Target, a thioredoxin domain-containing protein from an unclassified Bacteroides (possibly one domain of it): MKKSMYLLAAAVLFAFATESANAQCGDEAVKAVKTKLLALTFHADYCGACKALKTNVMDLQTKLDGEPVQWVKFDFTSAESKAKSEVMASKLGVADLYQETQATGFVLLVDADTKKTVGRLTSKQSSDEMYQTLKKNL

Starting design, a 68-residue minibinder: ESMEEELEREARESREAEERQLAQLEREAAESGSESDRRSAEWARENMEDGYEIYVAQLRRELEKKYA

In silico complex, binder last:
Amino acid sequence: MKKSMYLLAAAVLFAFATESANAQCGDEAVKAVKTKLLALTFHADYCGACKALKTNVMDLQTKLDGEPVQWVKFDFTSAESKAKSEVMASKLGVADLYQETQATGFVLLVDADTKKTVGRLTSKQSSDEMYQTLKKNL
Amino acid sequence: ESMEEELEREARESREAEERQLAQLEREAAESGSESDRRSAEWARENMEDGYEIYVAQLRRELEKKYA
Repeated sequence: MKKSMYLLAAAVLFAFATESANAQCGDEAVKAVKTKLLALTFHADYCGACKALKTNVMDLQTKLDGEPVQWVKFDFTSAESKAKSEVMASKLGVADLYQETQATGFVLLVDADTKKTVGRLTSKQSSDEMYQTLKKNL
Repeated sequence: ESMEEELEREARESREAEERQLAQLEREAAESGSESDRRSAEWARENMEDGYEIYVAQLRRELEKKYA
């Protein structure tokens, strides 16, 4: 598997990365509590709609700190960022949803267990409407 | 360049980039005929149309801080 090859470029300080978890995350253990909902932001740097959404999304992340929501950003700005996003989508079990969705400027709410879309957040919604939509799916 | 000129330039550049991306998505939807491609183009158009004024207002606020 090619995952361990990239670790050879970076993995010197840690033993073989069957400590797979040790190098990636874990410093956010509180945020790693069992996830119920995936909040998938579809972003690109050139996207005005993404910029319009930004303040409300940041506010939501703050208000929902500690909740079982995993925030993920898929970045369509470049071929490199798309490739990294595709890998993340595969790890999260939403590769098909990622491939079917090529627009940016919104958040898809996905049930972490079923991988089904249960909501969509856009800039037409107020911050409170976004919050209520998200909370009712927890 | 004045604050108003920078605002106008950045807003225009962002809009033009979004319009190019939308045109590409609409072409891809027409070529594939797939429902998911049509949905992506539809969502991109809605987001661009709904978000532009909000983005411009936010951009103005940021530039006012820069030129203050």

The site on the target comprised Tyr46 and Cys47, the helix that follows them from Gly48, a stretch from Glu100 to Leu108, and Arg120, Ser123 and Lys124. The binder met it with two helices. From the first, Glu18 hydrogen-bonded to the backbone of target Gly48 and Ala49. From the second, Ser40 and Asn47 bonded to target backbone, Trp43 lay against target Phe106, Leu108 and Arg120, and Ile54, Tyr55 and Gln58 met the target helix. All structures and binding changes described here are computational predictions, not observations.

## Design 1

With E18L and D37A, the design was a far poorer predicted binder than the start, and could not be placed reliably on the target. Binder Asp37 had made no lasting contact, so suspicion falls on position 18, where leucine cannot reproduce glutamate's hydrogen bonds to target backbone.

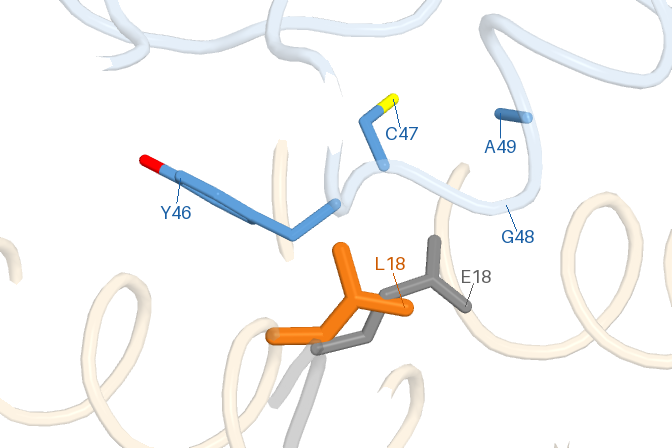
E18L beside target Tyr46 to Ala49, with the old side chain gray, the new one orange and target residues blue. In every panel, a dashed line is a polar contact in that particular model; the text goes by what most predictions agree on, which may be fewer bonds.

## Design 2

A44V, M48F and D50A together scored far below the start, again without a dependable binding mode. Binder Asp50 had rested against target Lys124, while positions 44 and 48 had only grazed the target. Either the missing acid or added bulk in tight spaces could have been responsible.

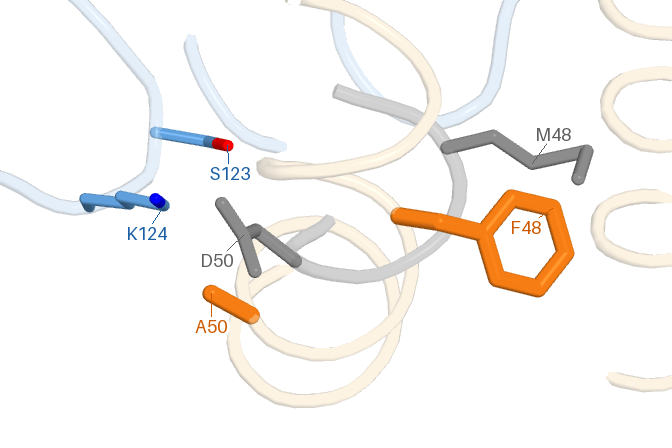
D50A and M48F near target Ser123 and Lys124.

## Design 3

Predicted affinity fell sharply with D37V, E46K and N47F, and no credible complex emerged. Phenylalanine could not supply binder Asn47's hydrogen bond to the backbone of target Thr104, and may have been too large. The lysine at position 46 might also have been repelled by target Arg120.

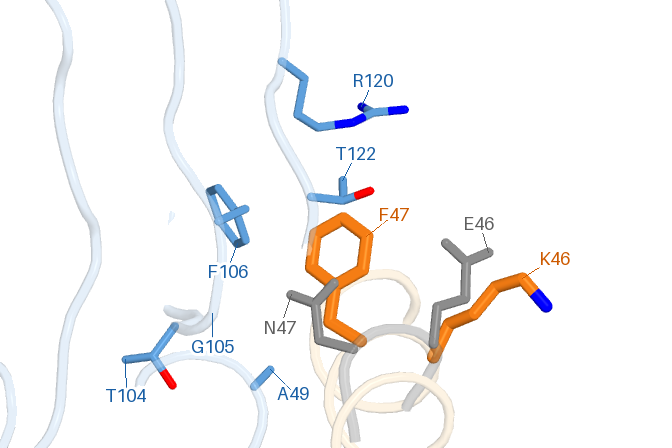
N47F and E46K with target Thr104, Phe106 and Arg120.

## Design 4

S36A, S40N and Y52M strengthened the modelled interaction, and this design became the current lead. Binder Ser40 had bonded to the backbone of target Glu100 and Gln102. The longer asparagine kept both bonds, added one to Ala103 and touched Thr101, plausibly because an amide can both donate and accept hydrogen bonds along a loop.

Binder Ala36 still touched target Glu100, and position 52 remained without steady contact. Elsewhere, binder Arg39 gained a salt bridge to target Glu100 and binder Leu25 reached target Ala103. Asn40 is the likeliest contributor, although it was not tested alone.

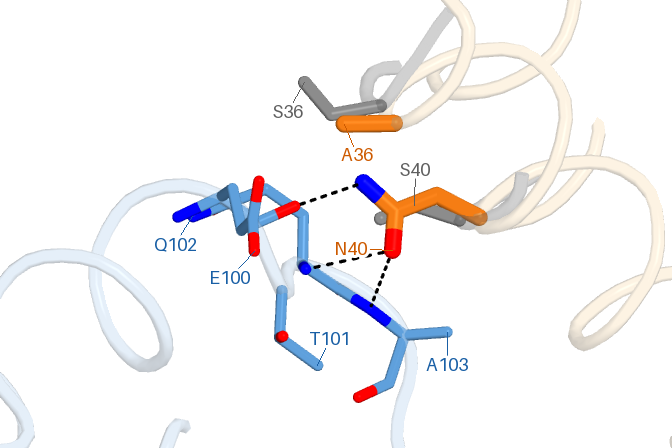
S40N and S36A against target Glu100 to Ala103.

## Design 5

The combination of E18L, N47Y and D50E scored far below the current lead, leaving the binder's placement uncertain. It altered three polar anchors at once: Glu18 and Asn47, both bonded to target backbone, and Asp50, which had formed a salt bridge with target Lys124. Their separate effects could not be resolved.

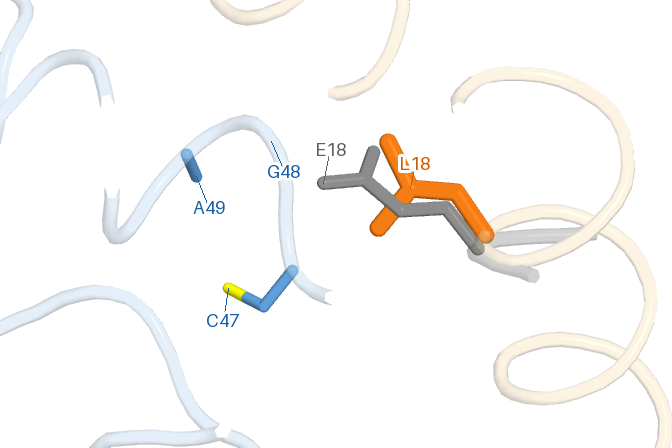
E18L beside target Cys47, Gly48 and Ala49, with the variant laid onto the earlier design's pose.

## Design 6

A17G and N47A gave a better predicted binder, which took over as the current lead. Both mutations shortened side chains. Binder Gly17 only brushed target Tyr46, which alanine had contacted, and binder Ala47 gave up asparagine's bond to the backbone of target Thr104.

Binder Gln21 now lay against target Tyr46 and hydrogen-bonded to Thr104, although binder Asn40 lost its bond to target Ala103. The smaller residues may have let the helices settle more comfortably. The hydrogen bond from position 47 was evidently dispensable.

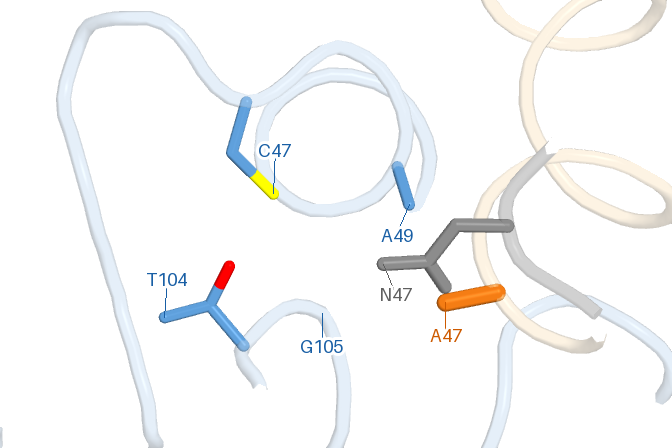
N47A facing target Ala49, Thr104 and Gly105.

## Design 7

The modelled interaction became much weaker with N40T, A47N and M52Y. Binder Thr40, shorter and branched, kept the backbone bond to target Glu100 but lost that to Gln102. The two reversions restored binder Asn47's bond to target Thr104 and removed a contact that binder Met52 had by then made with target Gly48. Regaining the Thr104 bond did not compensate for the other changes.

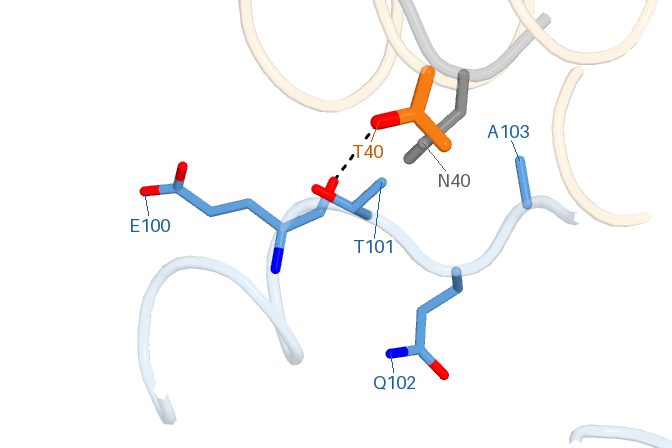
N40T against target Glu100 to Ala103.

## Design 8

G51D, Y55F and Q58E caused a large fall in predicted affinity. Binder Asp51 pressed against target Ala49, bringing a charge to a close approach that glycine had left open. Binder Phe55 kept tyrosine's contacts with target Gly48 and Lys51 but not Ala52, and binder Glu58 lost glutamine's bond to the Ala52 backbone. Together they appear to have loosened the fit along the target helix.

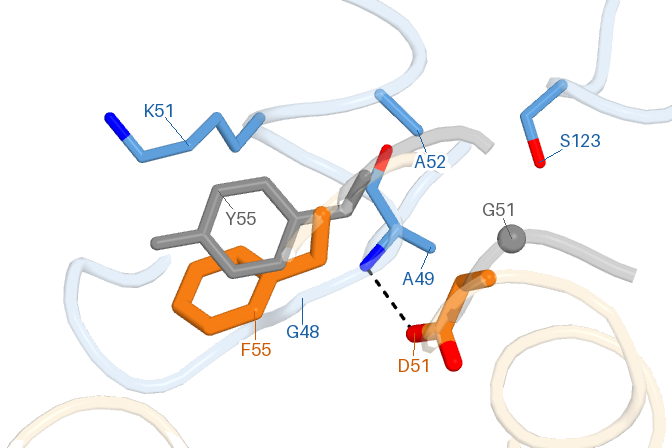
Y55F and G51D near target Gly48, Ala49, Lys51 and Ala52.

## Design 9

With E18M, Q21R and I54V, the design scored level with the current lead, which was retained. Binder Met18 covered target Cys47 to Ala49 as glutamate had, but without a hydrogen bond. Binder Arg21 stayed against target Tyr46 and exchanged the Thr104 bond for bonds to Gln102, while the smaller Val54 lost target Ser123. Glutamate was thus replaceable here, perhaps because methionine has similar reach and arginine offset the losses.

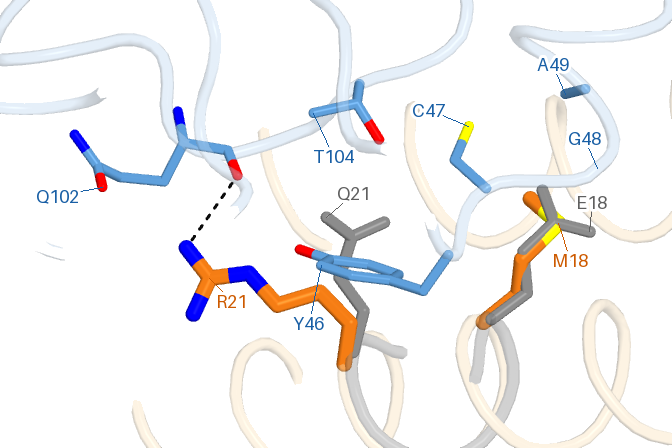
E18M and Q21R with target Tyr46 to Ala49, Gln102 and Thr104.

## Design 10

E18D, L25A and A44P yielded a far poorer predicted binder with no trustworthy placement. Aspartate may have been too short to reach the target backbone from position 18, and alanine removed most of the side chain that had covered target Gln102 and Ala103. Proline could also have distorted the second helix beside binder Trp43.

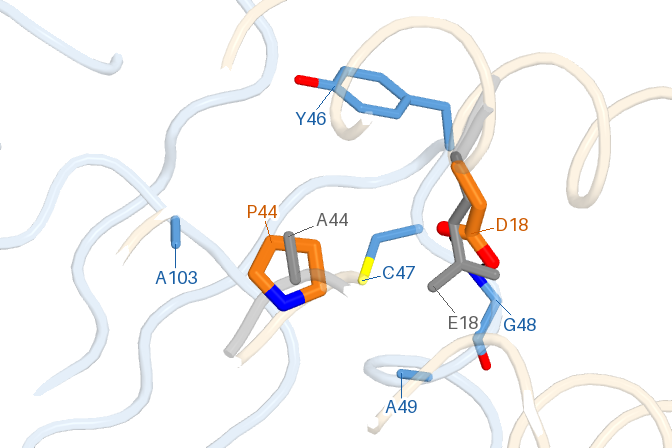
E18D and A44P near target Tyr46 to Ala49 and Ala103.

## Design 11

Predicted affinity dropped steeply with N40Y, A47N and M48V. Binder Tyr40 lost both backbone bonds to target Glu100 and Gln102 and merely skimmed Ala103 and Phe106. Neither binder Asn47 nor Val48 made steady contact, and the salt bridge from binder Arg39 disappeared. The ring probably could not fit the loop as the compact amide had.

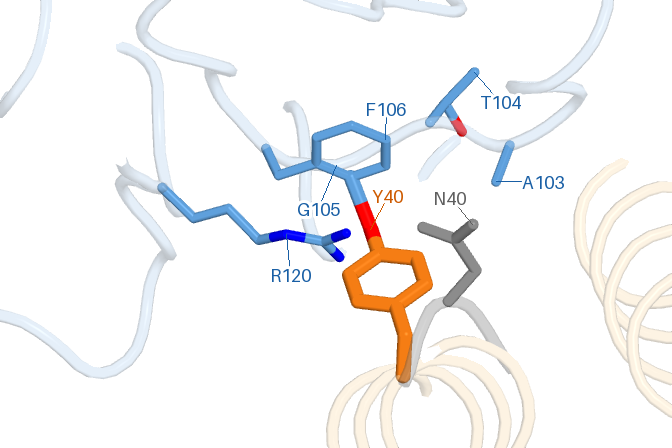
N40Y near target Ala103 to Phe106, with the old binder laid onto the new pose.

## Design 12

E18K and Q21R left predicted affinity essentially unchanged, and the current lead stood. The binder, however, adopted a different pose. Its Lys18 left target Cys47 to Ala49 to bond with Thr55, and its Arg21 left target Tyr46 and Thr104 for Met58 and Gln61. The tie therefore did not show that lysine suited the original site.

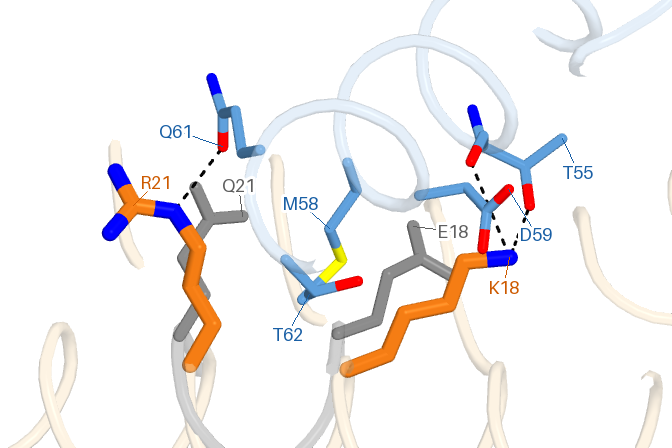
E18K and Q21R near target Thr55, Met58, Asp59 and Gln61, with the old binder laid onto the new pose.

## Design 13

The pair Y55F and Q58Y scored far below the current lead. Binder Phe55 again lost contact with target Ala52, and binder Tyr58 leaned on target Lys51 instead of bonding to the Ala52 backbone. Binder Gln21 also lost its bond to target Thr104. As in design 8, the hold on Ala52 seemed important, but the two positions were never varied separately.

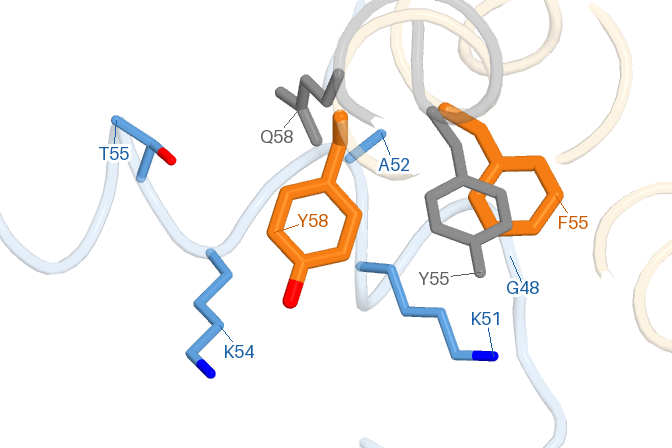
Y55F and Q58Y beside target Gly48, Lys51, Ala52 and Thr55.

## Design 14

G17A, E18K and I54V greatly weakened the modelled interaction, and no reliable complex formed. Lysine had already abandoned glutamate's site in design 12, and valine had lost target Ser123 in design 9. Without Arg21, the alternative pose may have been unavailable too.

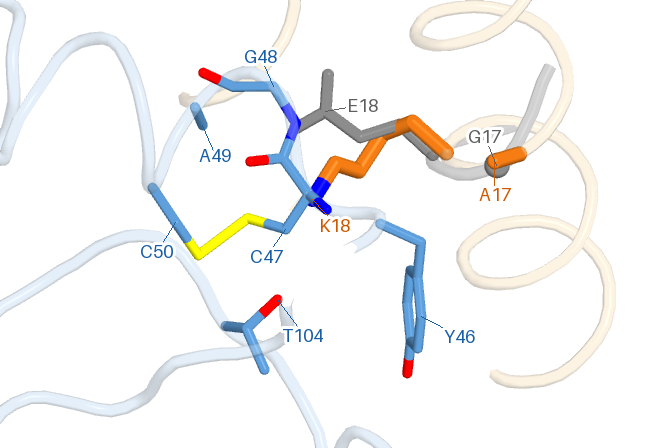
E18K and G17A near target Tyr46 to Cys50, with the variant laid onto the earlier design's pose.

## Design 15

A much poorer predicted binder resulted from E18Q and Q21Y. Binder Gln18 bonded to the backbone of target Gly48 instead of Ala49 and kept its other contact only with Cys47. Binder Tyr21 stayed against target Tyr46 but traded the Thr104 bond for one to the Gln102 backbone. These modest shifts do not fully explain so large a loss.

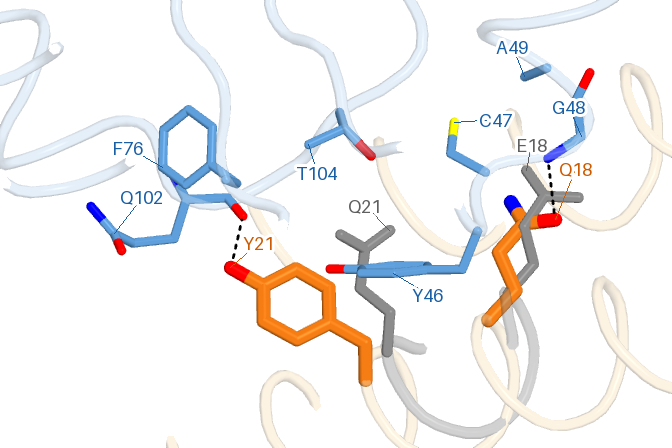
E18Q and Q21Y with target Tyr46 to Ala49, Gln102 and Thr104.

## Design 16

Predicted affinity fell with E18Q, N40Q and A47L. Binder Gln18 held only a backbone bond to target Gly48, and Gln40, one methylene longer than asparagine, held only the bond to target Glu100. Binder Leu47 reached target Phe106 and Thr122, but salt bridges to target Glu100 and Arg120 were lost, as was binder Trp43's contact with target Leu108. The longer side chains may have pushed the second helix away.

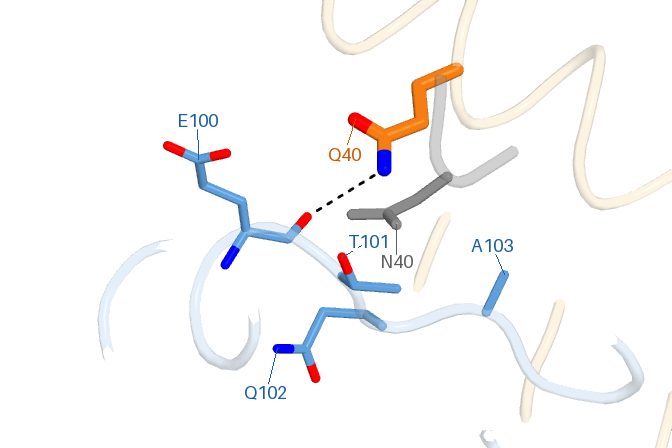
N40Q against target Glu100 to Ala103.

## Design 17

G17S, L25K and M48F scored below the current lead. Binder Lys25 replaced leucine's nonpolar contacts with target Gln102 and Ala103 by a bond to the Gln102 backbone, while binder Ser17 and Phe48 contributed little or no contact. Binder Glu18 and Gln21 lost their bonds to target Ala49 and Thr104, suggesting a less secure first helix.

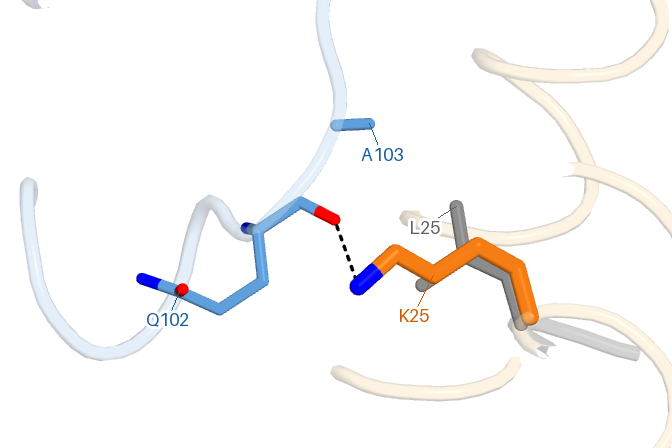
L25K beside target Gln102 and Ala103.

## Design 18

The modelled interaction weakened with R39N, A44F and M48I. Binder Phe44 gained contact with target Ala103 and Thr104, and binder Ile48 with target Ala49. However, binder Asn39 lost arginine's salt bridge to target Glu100, and binder Gln21 lost its bond to target Thr104. The added nonpolar contact apparently did not repay these polar losses.

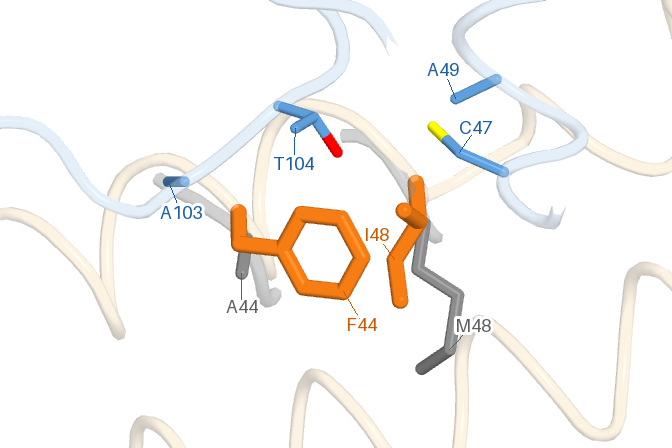
A44F and M48I near target Ala49, Ala103 and Thr104.

## Design 19

With E53P, I54L and E62K, predicted affinity rose, and the design became the current lead. Binder Leu54 kept isoleucine's contact with target Ser123 but not Ala52, and binder Ala47 settled against target Gly105. Positions 53 and 62 made no steady contact before or after. The contacts do not explain the gain, which might reflect helix geometry or overall charge.

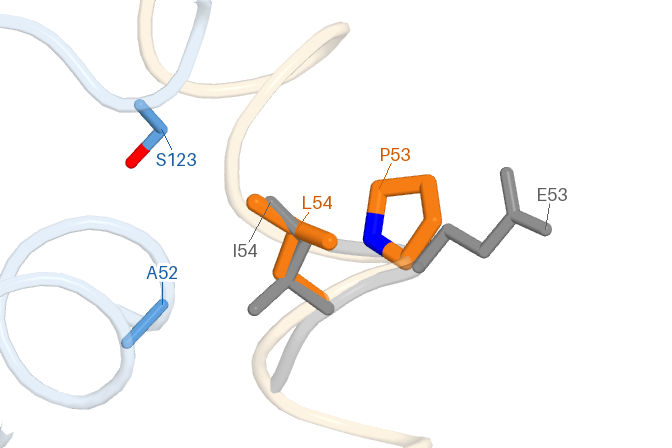
I54L with target Ala52 and Ser123.

## Preferences of the target

Design 19 was the best overall, a far better predicted binder than the start, with a confidently modelled interface. It carried A17G, S36A, S40N, N47A, Y52M, E53P, I54L and E62K.

Final design: ESMEEELEREARESREGEERQLAQLEREAAESGSEADRRNAEWAREAMEDGMPLYVAQLRRKLEKKYA

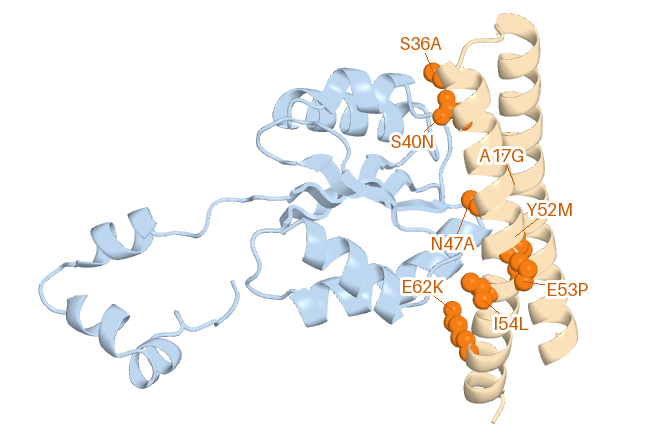
The final complex, with the target pale blue, the binder pale orange and side chains that differ from the start as orange spheres.

Although mutations were always tested in groups, the predictions favored side chains of the right length to bond with exposed target backbone: Glu18 at target Gly48 and Ala49, Asn40 at target Glu100 and Gln102, and Gln58 at target Ala52. Methionine at position 18 was tolerated in one combination. Binder Gln21 and Leu25 supported the first helix at target Tyr46 and Gln102 to Thr104, while Met52, Leu54 and Tyr55 covered target Gly48, Lys51, Ala52 and Ser123. Trp43, never varied, provided an aromatic face for target Phe106, Leu108 and Arg120.

The predictions also favored complementary charges, with binder Arg39, Glu46 and Asp50 facing target Glu100, Arg120 and Lys124, and small residues at binder positions 17, 44, 47 and 51. They argued against filling those close approaches with bulk, replacing Asn40 or the Tyr55 and Gln58 pair, and placing leucine, aspartate, glutamine or lysine at position 18.